# Tuning an antibody Fv against a thermonuclease family protein

The target was a thermonuclease family protein from Rhizobiaceae.

Target sequence: MGLNQQSRTPAISGPFRKCGSVRHTCVVDGDTFWLDGVKIRIADIDTPEVSEPRCASEARLGARATDRLVSLLNGGAFDLEPLPDRDEDRYGRKLRIVVRNGRSIGDILVSEGLARTWSGRREPWC

Starting Fv, numbered sequentially along each chain: VH: EVQLVQSGAEVKKPGESLKISCKGSGYTVTDGSYGWVRQMPGKGLEWMGLIWDGNSHTEYSPSFQGQVTISADKSITTAYLQWSSLKASDTAMYYCARREFSSEEEVLSWGQGTLVTVSS VL: DIVMTQTPLSSPVTLGQPASISCRSSQSLLLLDGSNDLSWLQQRPGQPPRLLIYEASNRASGVPDRFSGSGAGTDFTLKISRVEAEDVGVYYCMQDMQISDTFGGGTKVEIK

Every structure and outcome here was predicted, and nothing was measured.

## 1. Heavy-chain N55L; light-chain L31Y

Heavy-chain N55 hydrogen-bonded to target S51 and E52, while light-chain L31 rested against target S57 and L61. The N55L/L31Y form was predicted to grip the target less tightly than the starting design and was dropped. It could not be docked reliably, so lost hydrogen bonds and a bulky tyrosine were only possible causes.

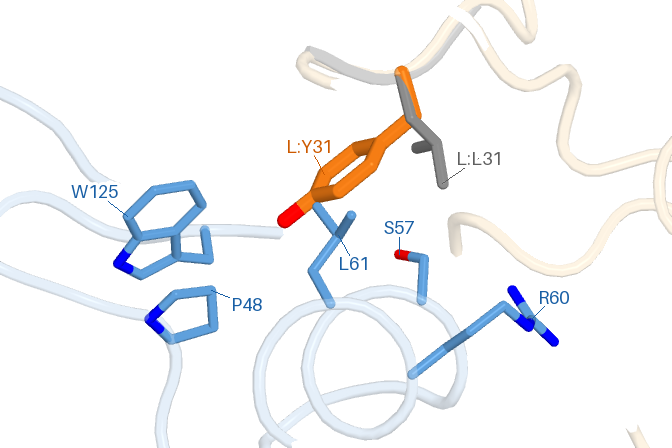
Light-chain L31Y laid onto the earlier pose near target S57 and L61, with the old side chain gray, the new orange and the target blue. In every panel, a dashed line is a polar contact in that particular model; the text counts only contacts that most of the models share.

## 2. Heavy-chain W52P, E106I; light-chain L31F, S35H

Heavy-chain W52 lay against target P53, C55 and A59, and heavy-chain E106 formed a salt bridge with target R60. Light-chain L31 touched target S57 and L61, and light-chain S35 grazed target R64. The combination was computed to be strongly unfavorable and was discarded. No trustworthy structure emerged, though losing tryptophan's broad surface may have contributed.

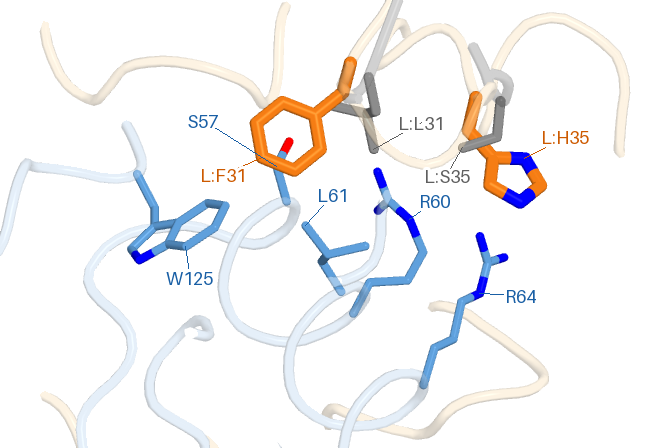
Light-chain L31F and S35H near target S57, L61 and R64.

## 3. Heavy-chain D31I

Heavy-chain D31, in CDR-H1, had no lasting contact with the target. For the D31I variant, the interface was predicted to bind better, making it the running best. Isoleucine packed against target V50, and this hydrophobic contact apparently outweighed the loss of heavy-chain N55's hydrogen bond to target S51.

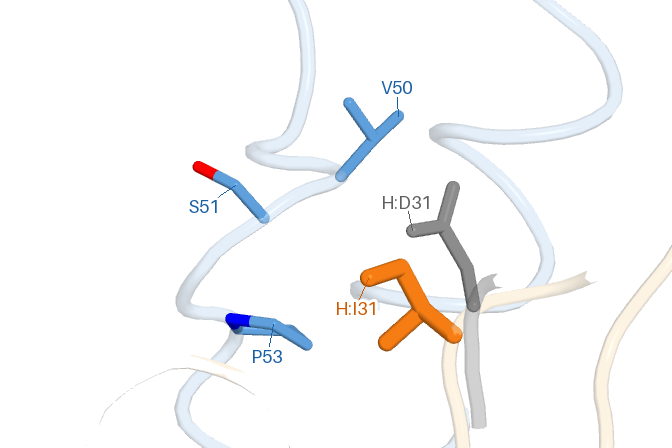
Heavy-chain D31I beside target V50, S51 and P53.

## 4. Heavy-chain H57R, R99G, S103A, E106Y

On the heavy chain, H57 brushed target R54, R99 sat near the like-charged target R60, S103 contacted target R64 and D67, and E106 paired with target R60. Against the running best, these mutations likely won on binding, and all were kept.

The new arginine formed a salt bridge with target E52 and lay against target R54. Alanine kept serine's packing, trading a hydrogen bond to target D67 for one from its backbone to target R64. Glycine made no stable contact, and tyrosine only skimmed target R60. The new bridge and reduced repulsion plausibly offset the lost bridge, but no mutation was isolated.

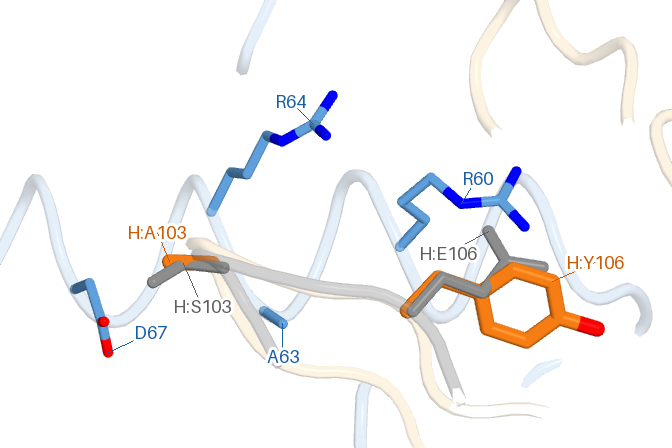
Heavy-chain S103A and E106Y near target R60, R64 and D67.

## 5. Heavy-chain W52L; light-chain D33K, D96L

Heavy-chain W52 covered the target's P53–C55 loop segment, while light-chain D33 and D96 formed salt bridges with target R64 and R60, respectively. The mutations yielded a binder expected to grip far less firmly, and were dropped. Its placement was uncertain, but removing two acids and adding a lysine probably suited those arginines poorly.

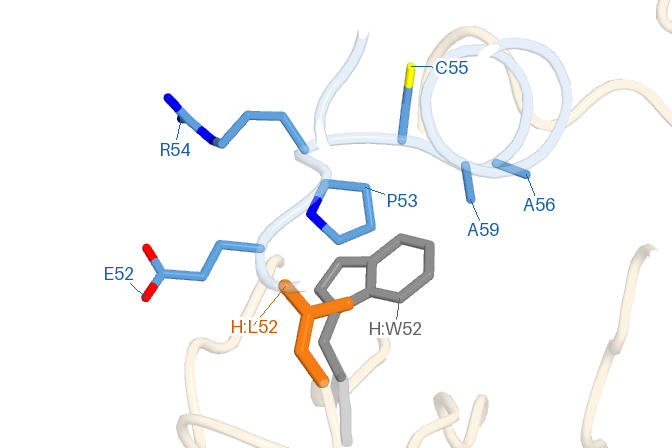
Heavy-chain W52L laid onto the earlier pose near target P53, C55 and A59.

## 6. Light-chain D37L, Q98G

Light-chain D37 paired with target R60, and light-chain Q98 grazed target C55. The D37L/Q98G form was predicted to grip about as tightly, so the running best stayed. Leucine exchanged the salt bridge for packing on target A56 and S57, while the backbones of heavy-chain S102 and E105 gained hydrogen bonds to target R60. Gains and losses may have cancelled.

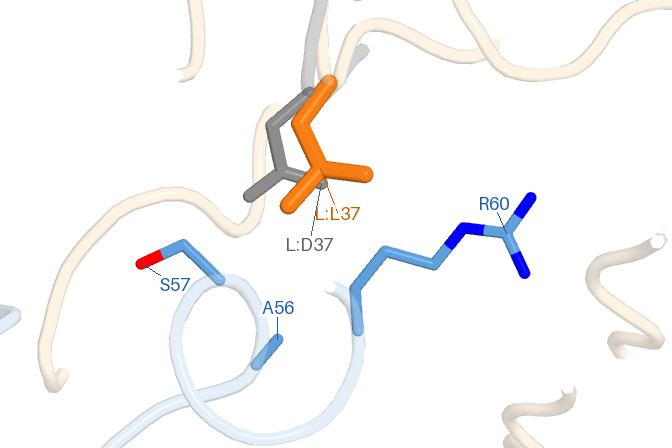
Light-chain D37L beside target A56, S57 and R60.

## 7. Light-chain S35D, D96H

Light-chain S35 hydrogen-bonded to target R64, and light-chain D96 bridged to target R60. The pair of mutations was modelled as unfavorable and left behind. The new aspartate formed a salt bridge with target R64, but target R60 lost its bridges to both light-chain D96 and D37, probably the greater cost.

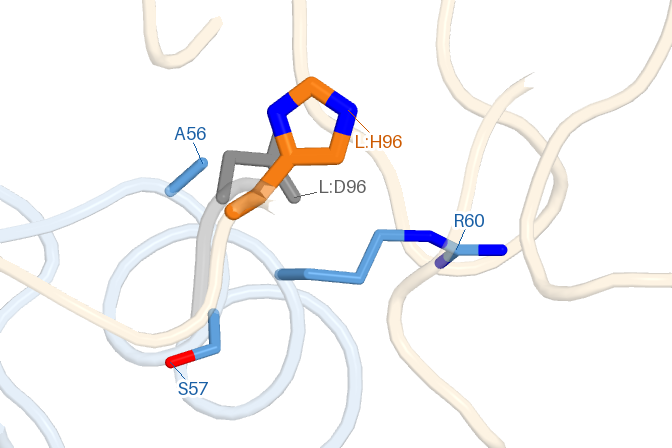
Light-chain D96H beside target A56, S57 and R60.

## 8. Heavy-chain R57Q, F101N, A103L, Y106F

On the heavy chain, R57 paired with target E52, F101 covered target A56 and A59, A103 met target R64 and D67, and Y106 skimmed target R60. This variant's interface was predicted to bind far worse, and it was discarded. With no dependable structure, the loss of phenylalanine's hydrophobic contact with the target helix was one suspect among several.

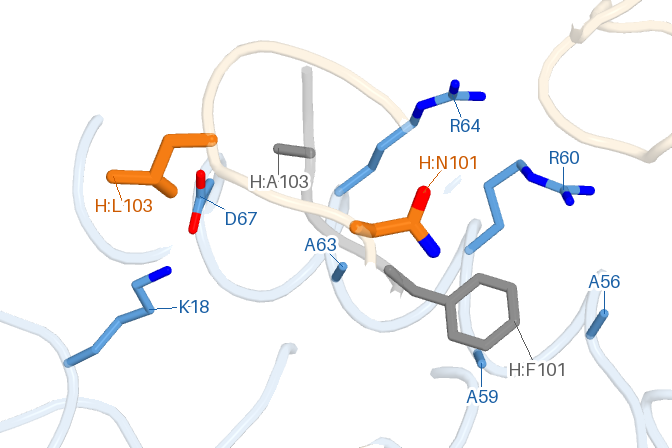
Heavy-chain A103L and F101N laid onto the earlier pose near target A56, A59, R64 and D67.

## 9. Heavy-chain G54K, F101L; light-chain L32V, D37E

Heavy-chain G54 brushed target S51, and heavy-chain F101 covered target A56 and A59. Light-chain L32 nestled against target G113 and W125, and light-chain D37 paired with target R60. Against the running best, this set likely lost heavily on binding and was dropped. No reliable complex was obtained, but shrinking two hydrophobic side chains may have loosened the fit.

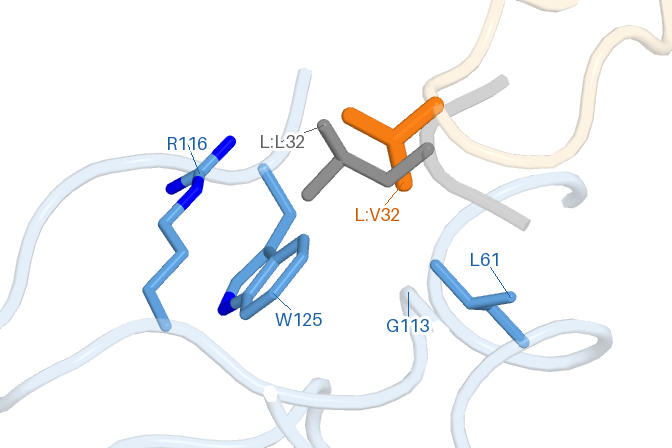
Light-chain L32V near target G113 and W125.

## 10. Light-chain L31I

Light-chain L31, in CDR-L1, rested on target S57 and L61. L31I yielded a binder predicted to grip much less firmly, so the running best stayed. Isoleucine touched the same residues, and light-chain S35 lost its hydrogen bond to target R64. Those contacts hardly explained so large a drop.

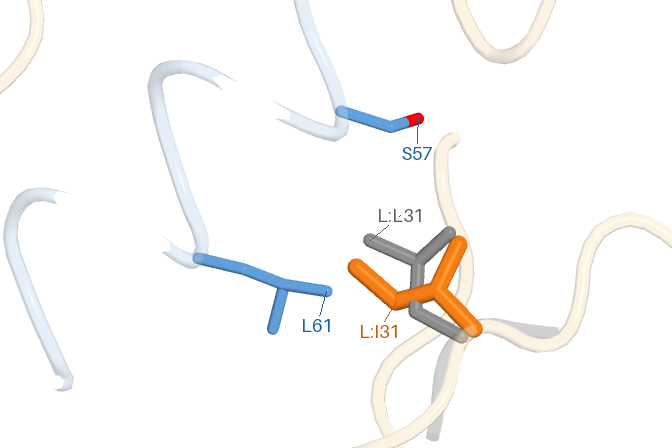
Light-chain L31I beside target S57 and L61.

## 11. Light-chain L30V, L31I, D101Y

Light-chain L30 and D101 had no persistent target contacts, while light-chain L31 touched target S57 and L61. The triple-mutant form was predicted to grip more tightly and became the running best.

Tyrosine, in CDR-L3, reached the backbone of target A56 with a hydrogen bond. Isoleucine kept leucine's contacts, and valine gained none. Since L31I alone had fared badly, one or both companions apparently compensated, with tyrosine the more visible candidate.

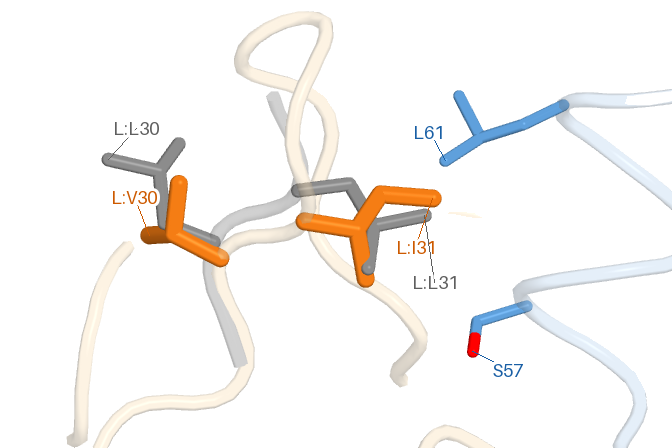
Light-chain L31I and L30V with target S57 and L61.

## 12. Heavy-chain N55D; light-chain M97H

Heavy-chain N55 lay against target E52, and the backbone of light-chain M97 hydrogen-bonded to target S57. For this variant, the interface was computed to bind better, and both mutations were kept.

Their own contacts did not explain it: aspartate sat near the like-charged target E52, and histidine scarcely reached target S57. The benefit may have been indirect, as heavy-chain R57 gained a hydrogen bond to target P53, light-chain D37 gained one to target S57, and light-chain I31 met target R60.

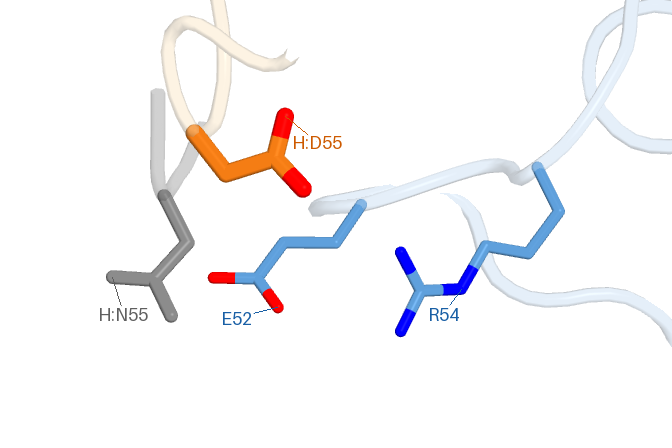
Heavy-chain N55D near target E52 and R54.

## 13. Light-chain D37L

Light-chain D37 now held target S57 by a hydrogen bond and target R60 by a salt bridge. D37L alone was predicted to be unfavorable and was dropped. Leucine merely packed on target S57, probably a poor exchange for two polar bonds. Its earlier tie may have depended on light-chain Q98G or on that design's different surroundings.

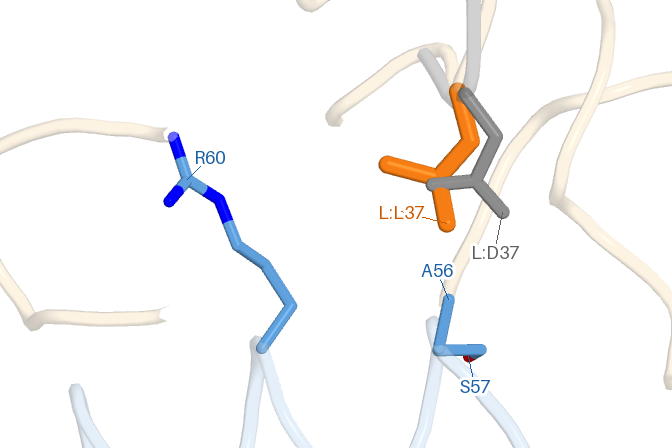
Light-chain D37L with target A56, S57 and R60.

## 14. Heavy-chain R57Q; light-chain L32I, D37Y

Heavy-chain R57 hydrogen-bonded to the target backbone at P53 and R54. Light-chain L32 touched target G113 and W125, and light-chain D37 held target S57 and R60. Against the running best, the variant likely lost on binding and was set aside. Isoleucine kept leucine's contacts, but glutamine only grazed target R54, and tyrosine offered packing alone. The missing polar bonds were a plausible cause.

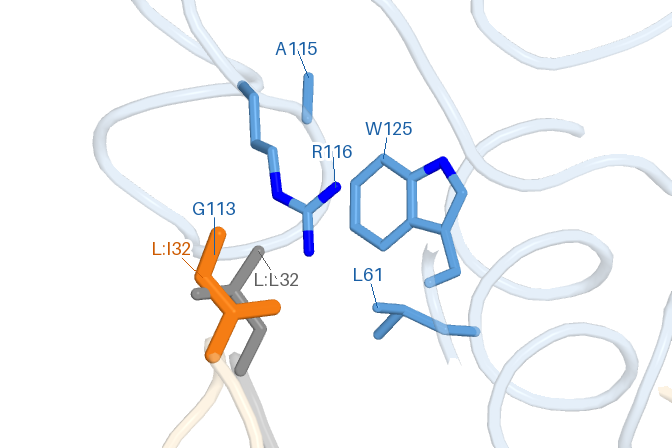
Light-chain L32I near target G113 and W125.

## 15. Heavy-chain I31L, R57W, A103R

On the heavy chain, I31 packed against target V50, A59 and A63, R57 held target P53 and R54, and A103 met target R64 and D67. The mutations yielded a binder expected to grip far less firmly, and were discarded. Its position was unresolved, though an arginine beside target R64 could have brought crowding and repulsion.

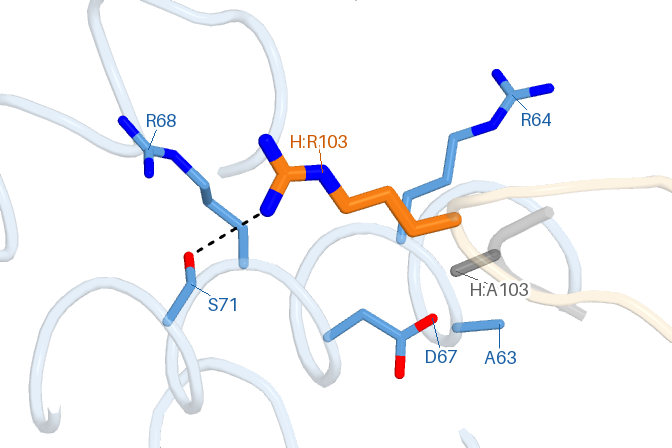
Heavy-chain A103R near target R64, D67 and R68.

## The final design and what the predictions favored

Variant 12 was the overall best, with a confidently modelled interface and far better predicted binding than the start. It carried heavy-chain D31I, N55D, H57R, R99G, S103A and E106Y, plus light-chain L30V, L31I, M97H and D101Y.

Final sequence: VH: EVQLVQSGAEVKKPGESLKISCKGSGYTVTIGSYGWVRQMPGKGLEWMGLIWDGDSRTEYSPSFQGQVTISADKSITTAYLQWSSLKASDTAMYYCARGEFSAEEYVLSWGQGTLVTVSS VL: DIVMTQTPLSSPVTLGQPASISCRSSQSLVILDGSNDLSWLQQRPGQPPRLLIYEASNRASGVPDRFSGSGAGTDFTLKISRVEAEDVGVYYCMQDHQISYTFGGGTKVEIK

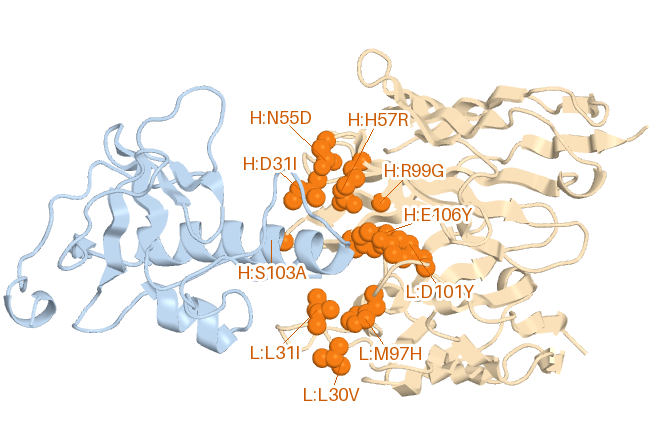
The final complex, with the target pale blue, the binder pale orange and mutated side chains as orange spheres.

The predictions favored acids around the target's helical R60 and R64, supplied by light-chain D33, D37, E55 and D96. They also favored hydrophobic packing: heavy-chain I31 on target V50, aromatic heavy-chain W52 and F101 around target A59, and light-chain I31 and L32 on target L61 and W125, respectively. Only heavy-chain D31I was shown to help by itself.

More tentatively, since the evidence came from combined mutations, they favored hydrogen-bond donors reaching the target backbone at heavy-chain 57 and light-chain 101, and a small residue at heavy-chain 103. They argued against stripping the light-chain acids facing the arginines, replacing heavy-chain W52 or F101, and making light-chain L31I without its companions.